# Mutating a minibinder against the copper chaperone PCu(A)C

Target, PCu(A)C from Sphingomonas (possibly a single domain): MGVRRMRRFSMIVTVAALSACTPAGTLSADNAWVRLPAVAGQPGAAYFTVQGGATADTLLAVSSRAALKAELHENMKGEHGMMSMAPLKDVAVPAGGKLAFAPGGRHVMLFSIGPAVKPGQTVPLQLSFASGKTLQLDAKVVGAGDPAPGS

Starting binder: DIVKKLYETIDIVEELRKKGYISEKDADEMKKLLKELAEAVKKGDEEEAFKILIKFHKILNKLYEKHGEQIVLQILYKLYV

Structure prediction before any mutation:
Amino acid sequence: MGVRRMRRFSMIVTVAALSACTPAGTLSADNAWVRLPAVAGQPGAAYFTVQGGATADTLLAVSSRAALKAELHENMKGEHGMMSMAPLKDVAVPAGGKLAFAPGGRHVMLFSIGPAVKPGQTVPLQLSFASGKTLQLDAKVVGAGDPAPGS
Amino acid sequence: DIVKKLYETIDIVEELRKKGYISEKDADEMKKLLKELAEAVKKGDEEEAFKILIKFHKILNKLYEKHGEQIVLQILYKLYV
């Protein structure tokens, strides 16, 4: 006579989700960096590359805790060597395509970058998309006269 | 107000000169051209304004080639944004 009381085993089968590398066709971004302004009190510039995912999206905004405000802009060259800059409200990200923010083209103006931000550090950038997705990047900081990082 | 932006751009040019990014000769010419541009804008003289902008951009392109975009972004922002 052996009375085995079976305790209720709540078998919660925890399916361990394997952390996989971001698969091809997932919205992502990389190569983030920030150039500090040459003149104190002026805006700096941020750059990065966005890789489009399976569906088209739209970049709506960039922000950073290291700056009070950010604006999207594009530099343009026209006839007679004329250069201009215009604000961008948003930027299309084609499905499977590439959207570059790079010197001479699109950039983010970062206003009132905190005085503790120095070359060689990183600052966070947050990218917000029309789909409701967000991406966070660690942007490498360079001084106004420094070469762009990597390459 | 575009005229206000042109005078603010003169201040940016002077700060860049002080930091060694623009020679004294080029900074003096840029500031002169910006004052002349302000006068052309006040008069509504679009042809004169365009001629002045071409001269200004010759210097701006020289700075771009020497120092890259970072030096001209502050000027472009004041002029166009």
């Amino acid at each position: 006579m052996g009375v085995r009381r079976m305790r209720r085993f709540s078998m919660i089968v925890t399916v361990a989700a394997l952390s996989a590398c971001t698969p091809a066709g997932t919205l992502s971004a990389d190569n983030a960096w920030v150039r500090l302004p040459a003149v104190a009190g002026q805006p700096g510039a941020a750059y990065f590359t966005v890789q489009g995912g399976a569906t088209a999206d739209t970049l709506l905004a960039v922000s950073s805790r290291a700056a009070l405000k950010a604006e999207l802009h594009e530099n343009m060259k026209g006839e007679h060597g004329m250069m201009s800059m215009a604000p961008l409200k948003d930027v299309a990200v084609p499905a499977g395509g590439k959207l570059a923010f790079a010197p001479g083209g699109r950039h983010v103006m970062l206003f009132s970058i905190g005085p503790a931000v120095k070359p060689g550090q990183t600052v966070p950038l947050q990218l917000s998309f029309a789909s409701g997705k967000t991406l966070q990047l660690d942007a490498k900081v360079v001084g106004a006269g420094d070469p762009a990082p990597g390459s | 107000d575009i005229v206000k932006k042109l005078y603010e751009t003169i201040d940016i040019v002077e700060e860049l000169r002080k930091k060694g990014y623009i020679s004294e000769k080029d900074a003096d010419e840029m500031k002169k051209l910006l004052k002349e541009l302000a006068e052309a804008v006040k008069k509504g003289d679009e042809e004169e304004a365009f001629k002045i902008l071409i001269k200004f951009h010759k210097i701006l392109n020289k700075l771009y080639e020497k120092h890259g975009e970072q030096i001209v972004l502050q000027i472009l922002y004041k002029l166009y944004v």

Every structure and outcome described here was predicted by computation, not measured.

## Histidine 57 to tryptophan, leucine 76 to methionine

The binder's His57, in helix 3, lay against target residues Gly81 to Met83 and hydrogen-bonded to the Met83 backbone. Its Leu76, in helix 4, touched target Met83 and Met85. With both mutations, the complex seemed more loosely bound in the prediction, so the starting design remained the incumbent, the best design so far. Met76 added target Ser84, but Trp57 lost the hydrogen bond, a plausible cost.

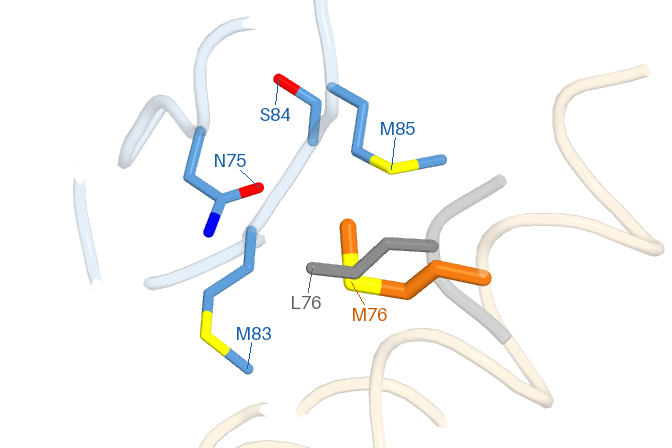
Leucine 76 to methionine beside target Met83, Ser84 and Met85, with the old side chain gray, the new one orange and target residues blue. Throughout, dashed lines are the polar contacts of just the one model drawn; the text follows the consensus of the predictions, so the two can differ.

## Leucine 76 to methionine, tyrosine 77 to threonine

Next to Leu76, the binder's Tyr77 rested on target His73, Met85, Met109 and Phe111. Our calculations indicated that this pair of mutations disfavored complex formation, and it was dropped. The variant could not be placed reliably on the target. Threonine was probably too small to cover that largely hydrophobic patch.

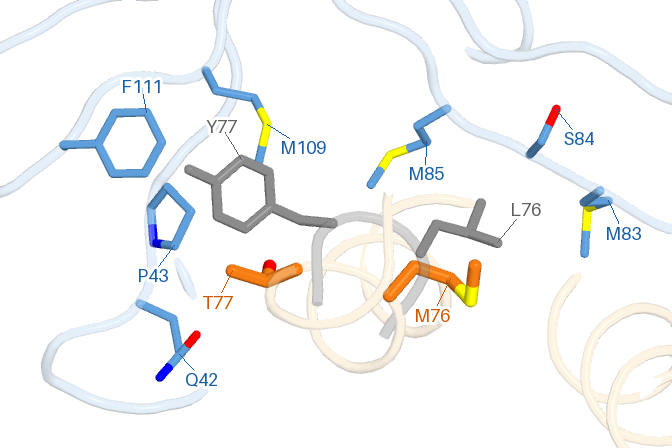
Tyrosine 77 to threonine and leucine 76 to methionine near target Met85, Met109 and Phe111.

## Glutamate 69 to tyrosine, glutamine 74 to isoleucine

In helix 4, Glu69 touched target Pro103 and hydrogen-bonded to Tyr47, Asn75 and the Gly104 backbone, while the binder's Gln74 touched target Gln42. We expected this variant to bind on par with the incumbent, which stayed. Tyr69 kept only the bond to Asn75 and Ile74 still met Gln42, suggesting that the full hydrogen-bond network was dispensable.

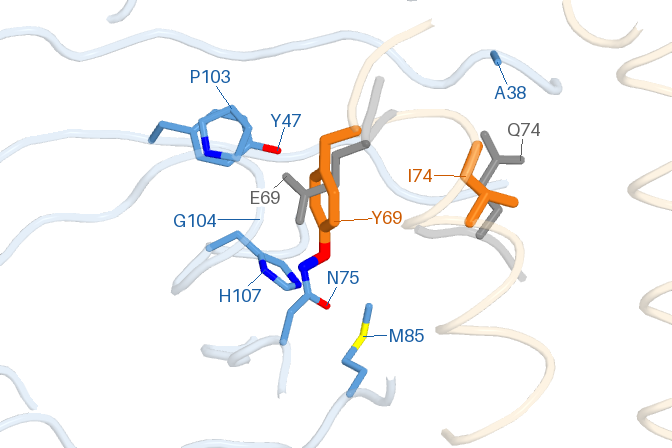
Glutamate 69 to tyrosine and glutamine 74 to isoleucine, with target Tyr47, Asn75 and Pro103.

## Leucine 53 to arginine, glutamate 69 to lysine, leucine 76 to isoleucine

The binder's Leu53 touched target Met82, Glu69 held its hydrogen bonds, and Leu76 lay on the target's Met83 and Met85. Predicted binding went down sharply, and the variant was discarded. No dependable binding arrangement emerged. Two new positive charges, or a β-branched residue in the helix, may have been responsible.

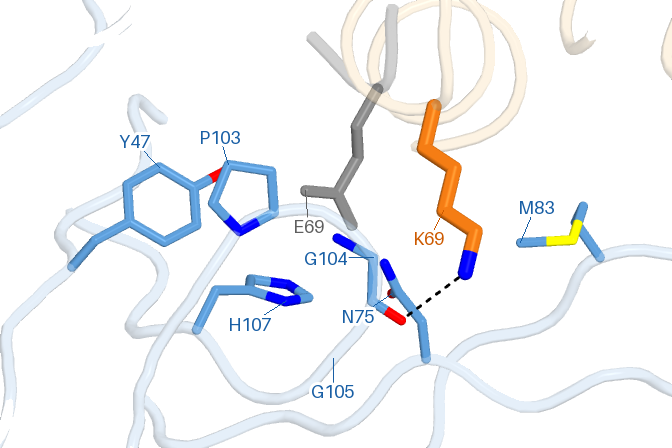
Glutamate 69 to lysine near target Tyr47, Asn75 and Gly104.

## Aspartate 28 to glutamate, tyrosine 80 to methionine

Asp28, in helix 2, had no lasting target contact. Tyr80, near the binder's end, touched target Ser84 and hydrogen-bonded to the Met83 backbone. Predicted affinity stayed put, as did the incumbent. Met80 moved onto target His73 and Met85 while the binder's Val81 left them, perhaps an even trade.

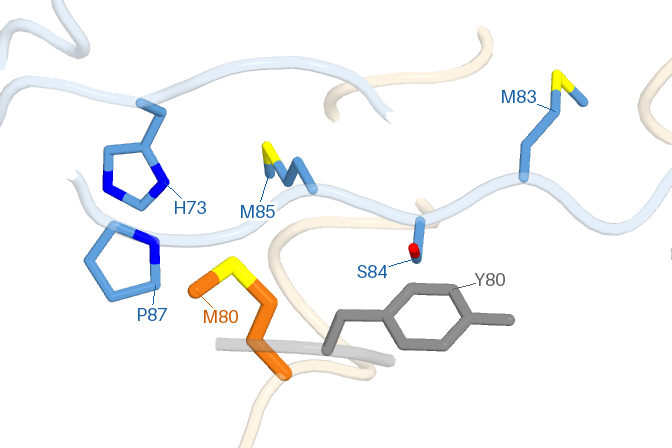
Tyrosine 80 to methionine near target His73, Ser84 and Met85.

## Tyrosine 21 to phenylalanine, glutamine 74 to glutamate

The binder's loop residue Tyr21 touched target Ala38, and its Gln74 touched target Gln42. The modelled complex seemed more tightly bound with these mutations, and the variant became the incumbent. Phe21 extended to target Ala144 and Gly145, while Glu74 hydrogen-bonded to the target backbone at Ala38 and Val39. A carboxylate suits a loop's exposed amide groups, although either mutation could have supplied the gain.

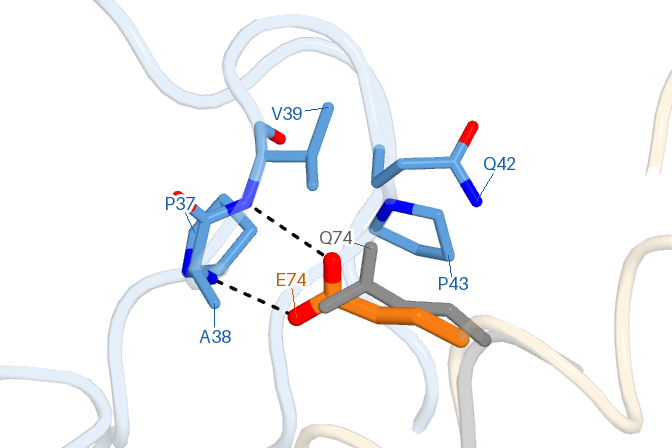
Glutamine 74 to glutamate beside target Pro37, Ala38, Val39 and Gln42.

## Isoleucine 54 to tyrosine, leucine 60 to tyrosine, leucine 73 to glutamate

The binder's Ile54 touched target His80, Leu60 touched target Met83, and Leu73 lay on target Met85 and His107. Calculations indicated that the mutations disfavored binding, so they were rejected. Both tyrosines kept their partners, and Glu73 bonded to target Asn75 but left His107. Placing a charge against methionine may have cost more than that bond repaid.

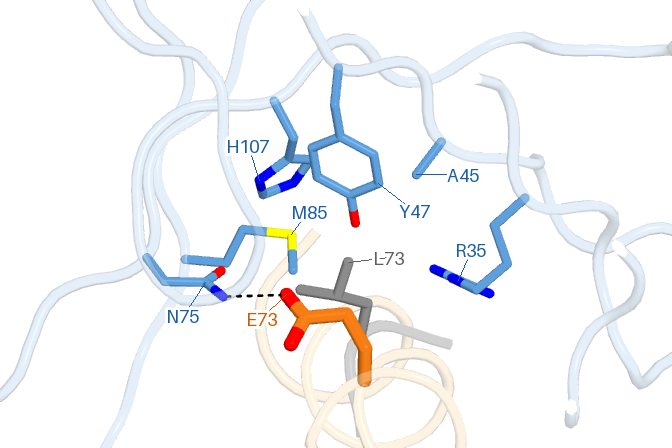
Leucine 73 to glutamate near target Asn75, Met85 and His107.

## Leucine 60 to tyrosine, glutamate 74 to methionine

The binder's Leu60 rested on target Met83, and Glu74 gripped the backbone of the target's Ala38 loop. We expected weaker binding than the incumbent's and did not retain the variant. Met74 touched target Gln42 and Pro43 without those hydrogen bonds. Their loss may have mattered, but so may Tyr60, which again appeared in a weaker variant.

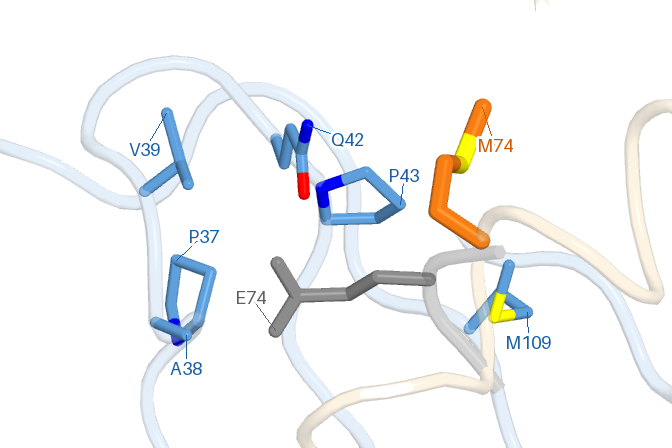
Glutamate 74 to methionine near target Ala38, Gln42 and Pro43.

## Phenylalanine 50 to methionine, leucine 60 to isoleucine, glutamate 74 to isoleucine

Phe50, in helix 3, covered target His80 and Met82, while Leu60 and Glu74 held the contacts just described. Computed binding stayed flat, leaving the incumbent in place. Met50 kept only Met82, Ile60 lost steady contact, and Ile74 made no backbone bonds. The contacts did not explain this tolerance, which suggested that Glu74 was not indispensable.

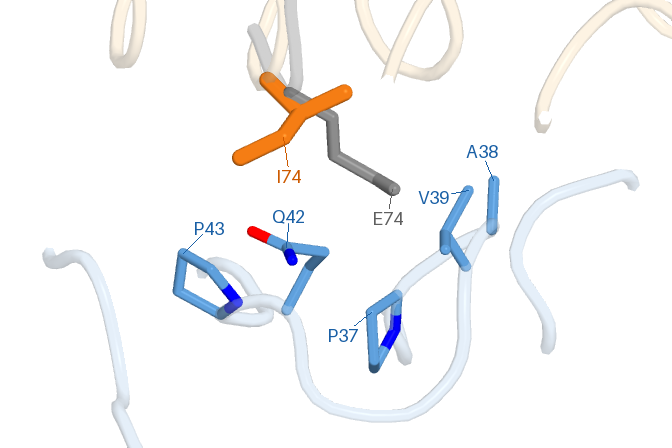
Glutamate 74 to isoleucine near target Val39, Gln42 and Pro43.

## Phenylalanine 50 to leucine, tyrosine 64 to glutamate

Phe50 lay on target His80 and Met82, while Tyr64, also in helix 3, only grazed target Pro103 and Gly104. Predicted affinity increased, and both mutations were carried forward. Leu50 scarcely reached Met82, but Glu64 formed a salt bridge with target Lys77 and touched Met83. The new charge pair was the likelier source of the gain.

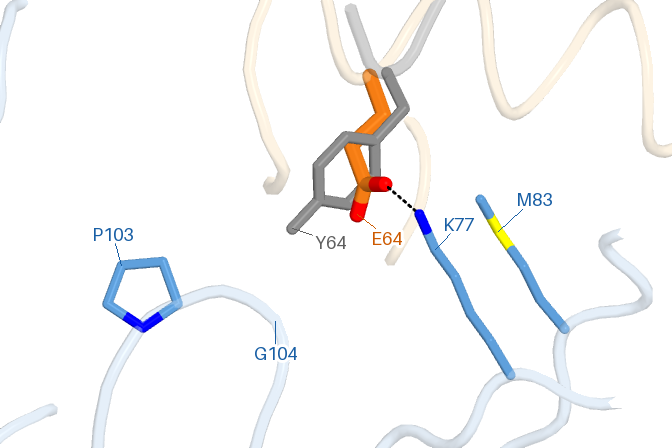
Tyrosine 64 to glutamate near target Lys77 and Met83.

## Glutamate 69 to aspartate, glutamine 70 to histidine

In this incumbent, Glu69 touched only target Pro103. Its neighbor Gln70 met target Arg35 and Ala144 and hydrogen-bonded to the Pro43 backbone. The modelled complex seemed just as tightly bound, so neither mutation was kept. Asp69 bonded to target Asn75 and Gly104, and His70 switched its bond to the Ala144 backbone, apparently without net benefit.

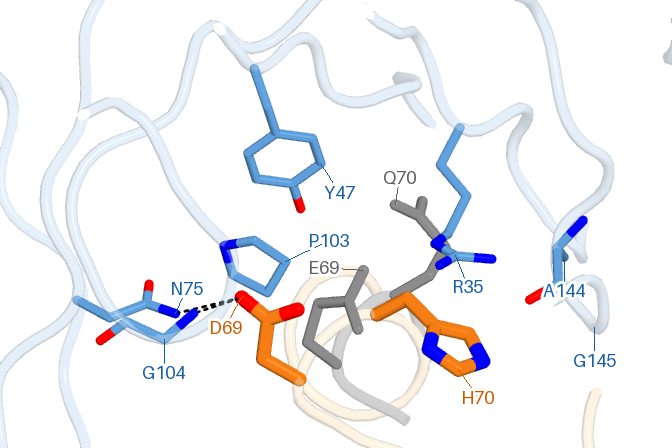
Glutamine 70 to histidine and glutamate 69 to aspartate near target Arg35, Asn75 and Ala144.

## Leucine 16 to isoleucine, glutamine 70 to phenylalanine

Leu16, in helix 1, touched target Val39, and Gln70 sat by target Arg35 and Ala144. Calculations indicated that the pair was neutral toward complex formation, and the incumbent stood. Phe70 added target Ala38 and Gly145 but lost its hydrogen bond, while Ile16 drew back from Val39. Gains and losses may have cancelled.

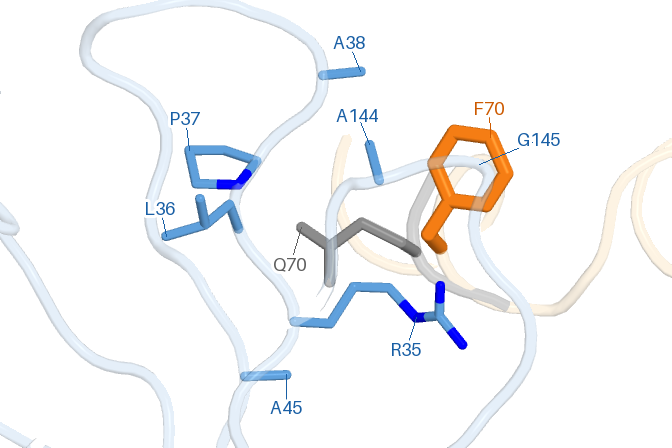
Glutamine 70 to phenylalanine near target Arg35, Ala38 and Ala144.

## Glutamate 15 to glutamine, glutamate 69 to aspartate

Glu15, in helix 1, touched target Val39, and Glu69 touched target Pro103. Expected binding matched that of the incumbent, which was retained. Gln15 kept its contact, suggesting that the charge was unneeded. Asp69 bonded to target Tyr47 and Gly104, again with no evident reward.

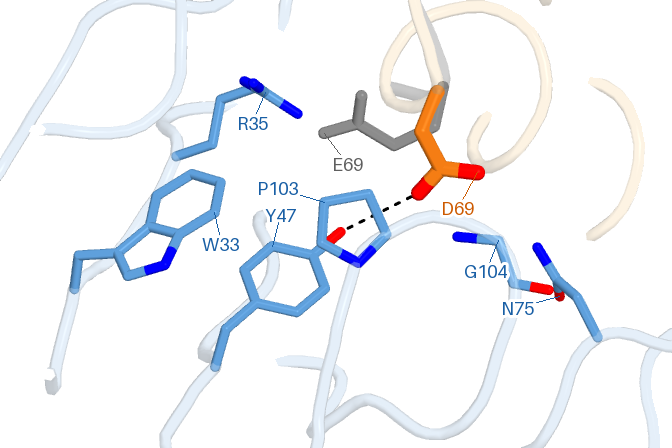
Glutamate 69 to aspartate near target Tyr47, Pro103 and Gly104.

## Isoleucine 54 to alanine, leucine 60 to alanine

The binder's Ile54 and Leu60 lay on target His80 and Met83, respectively. Predicted binding went down, and the variant was set aside. Ala54 only brushed target Met82, and Ala60 had no persistent contact. Shortening both side chains probably left this stretch of the target poorly covered.

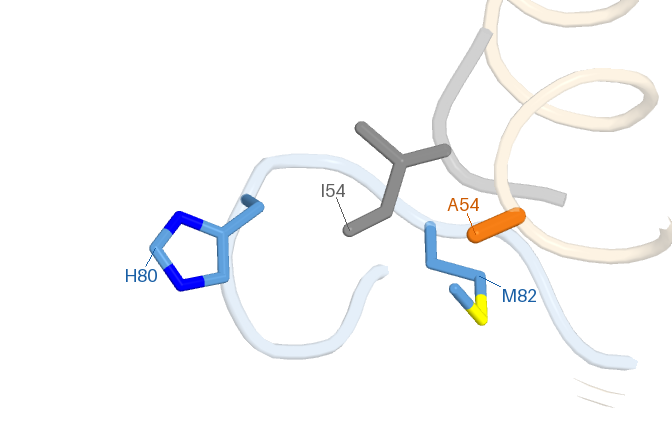
Isoleucine 54 to alanine near target His80 and Met82.

## Glutamate 64 to phenylalanine, glutamate 74 to lysine, lysine 78 to glutamate

The binder's Glu64 paired with target Lys77, Glu74 bonded to the target's Ala38 loop, and Lys78 grazed target Gln42. Predicted affinity decreased, so the incumbent stayed. Phe64 kept target Met83 but lost the salt bridge, Lys74 lost the backbone bonds, and Glu78 made no steady contact. Removing both acidic anchors was the likely cause.

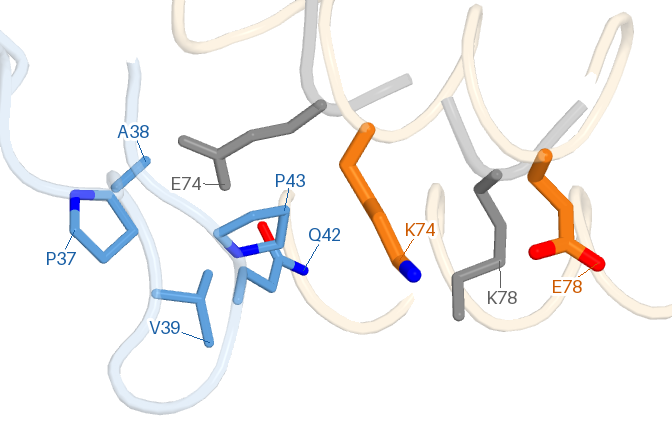
Glutamate 74 to lysine and lysine 78 to glutamate near target Ala38, Val39 and Gln42.

## Leucine 53 to aspartate, glutamate 74 to isoleucine

The binder's Leu53 had lain against target Met82, and Glu74 against the target's Ala38 loop. The modelled complex seemed more loosely bound, and the mutations were dropped. Asp53 met Met82, and Ile74 touched only target Gln42. Because Ile74 had been tolerated earlier, suspicion fell on aspartate, a poor helix former and a poor partner for methionine.

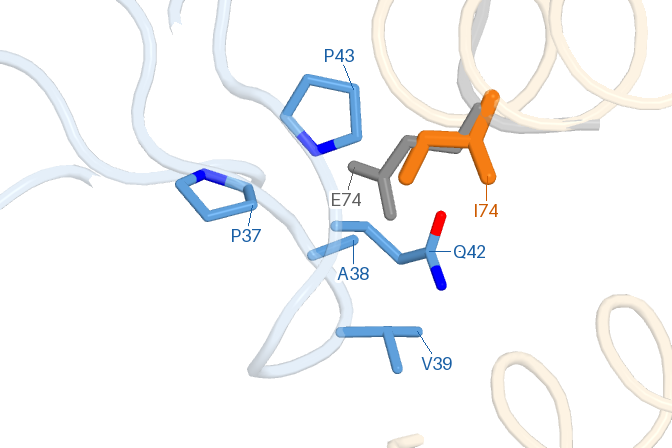
Glutamate 74 to isoleucine near target Ala38, Val39 and Gln42.

## Phenylalanine 21 to glutamine, glutamate 69 to asparagine, leucine 73 to glutamine

The binder's Phe21 covered target Ala38, Ala144 and Gly145, Glu69 touched target Pro103, and Leu73 met target Met85, His107 and Met109. Calculations indicated that these mutations strongly disfavored complex formation, and they were rejected. Gln21 kept only Ala38 and Gln73 lost Met109. Asn69 bonded to target Asn75 and Gly104, but this apparently could not offset the lost hydrophobic packing.

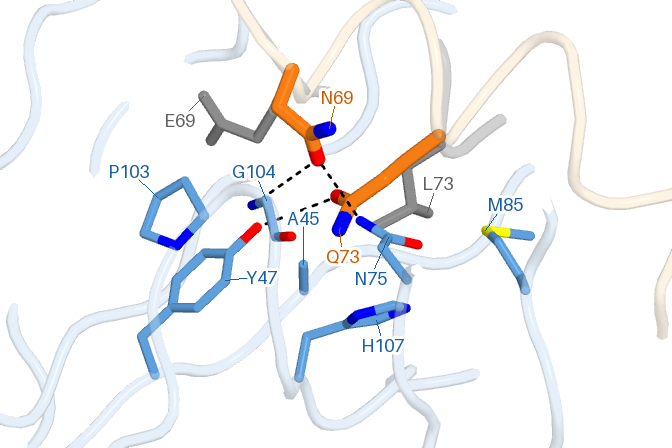
Leucine 73 to glutamine and glutamate 69 to asparagine near target Asn75, Met85 and His107.

## Lysine 31 to isoleucine, glutamate 69 to valine, leucine 76 to methionine

Lys31, in helix 2, had no stable target contact, while Glu69 touched target Pro103 and Leu76 touched target Met83. We expected stronger binding from this variant, and it became the incumbent. Ile31 stayed off the interface, Val69 kept Pro103, and Met76 added target Ser84. Valine may suit the nonpolar proline ring, but the contacts hardly explained the gain, and Met76 had also appeared in two weaker variants.

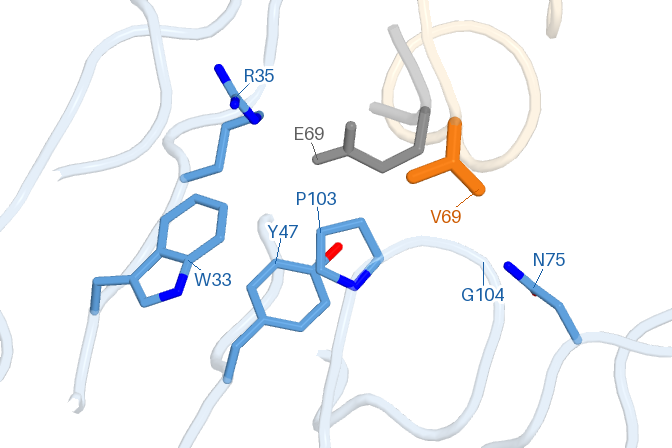
Glutamate 69 to valine near target Tyr47 and Pro103.

## Isoleucine 12 to leucine, leucine 50 to lysine, tyrosine 80 to lysine

Ile12, in helix 1, touched target Gln42. The binder's Leu50 had no steady contact, and its Tyr80 only skimmed target Met83 to Met85. Predicted binding went up, and all three mutations were kept. Leu12 added target Val39, Lys50 stayed clear, and Lys80 grazed target His73 and Pro87. Better packing on Val39 may have helped, as may polar side chains at little-used positions.

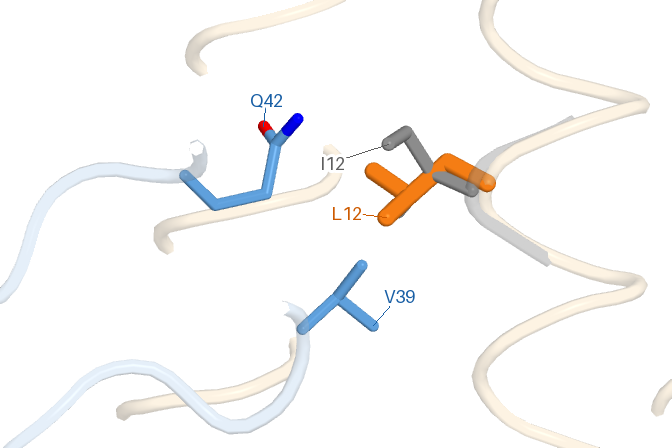
Isoleucine 12 to leucine beside target Val39 and Gln42.

## The final design

That variant was the best overall, with a confidently modelled interface and much stronger predicted binding than the starting design.

Final binder: DIVKKLYETIDLVEELRKKGFISEKDADEMIKLLKELAEAVKKGDEEEAKKILIKFHKILNKLEEKHGVQIVLEIMYKLKV

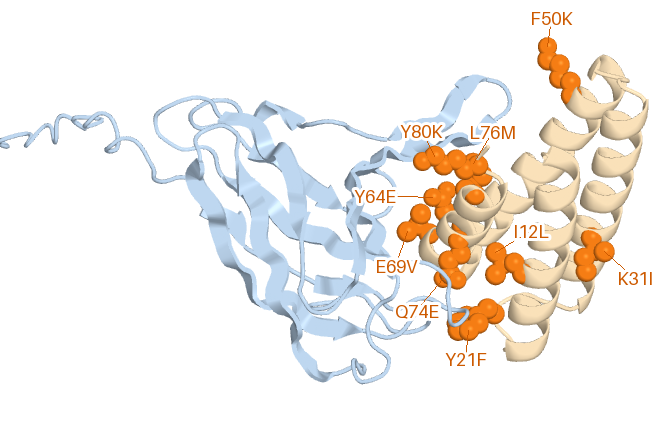
The final complex, with the target pale blue, the binder pale orange and side chains that differ from the start as orange spheres.

## What the target wants

The predictions favored hydrophobic cover for the target's methionines, though no mutation was tested alone. Binder Leu73 and Tyr77 covered the patch around target Met109, while Ile54, Leu60 and Met76 lined target His80 to Met85, with His57 bonding to the Met83 backbone. On the other side, binder Leu12, Leu16 and Phe21 packed against target Ala38 and Val39.

Two glutamates suited polar sites: binder Glu64 paired with target Lys77, and Glu74 bonded to the target's Ala38 and Val39 backbone, although isoleucine was tolerated there in one combination. Binder positions 50, 70 and 80 accepted varied side chains, and position 69 did not appear to need hydrogen bonds.

The predictions argued against variants with charge at binder position 53, polar residues at 73, glutamine at 21, tryptophan at 57, tyrosine at 60, lysine at 69 or 74, or much smaller side chains at 54, 60 and 77.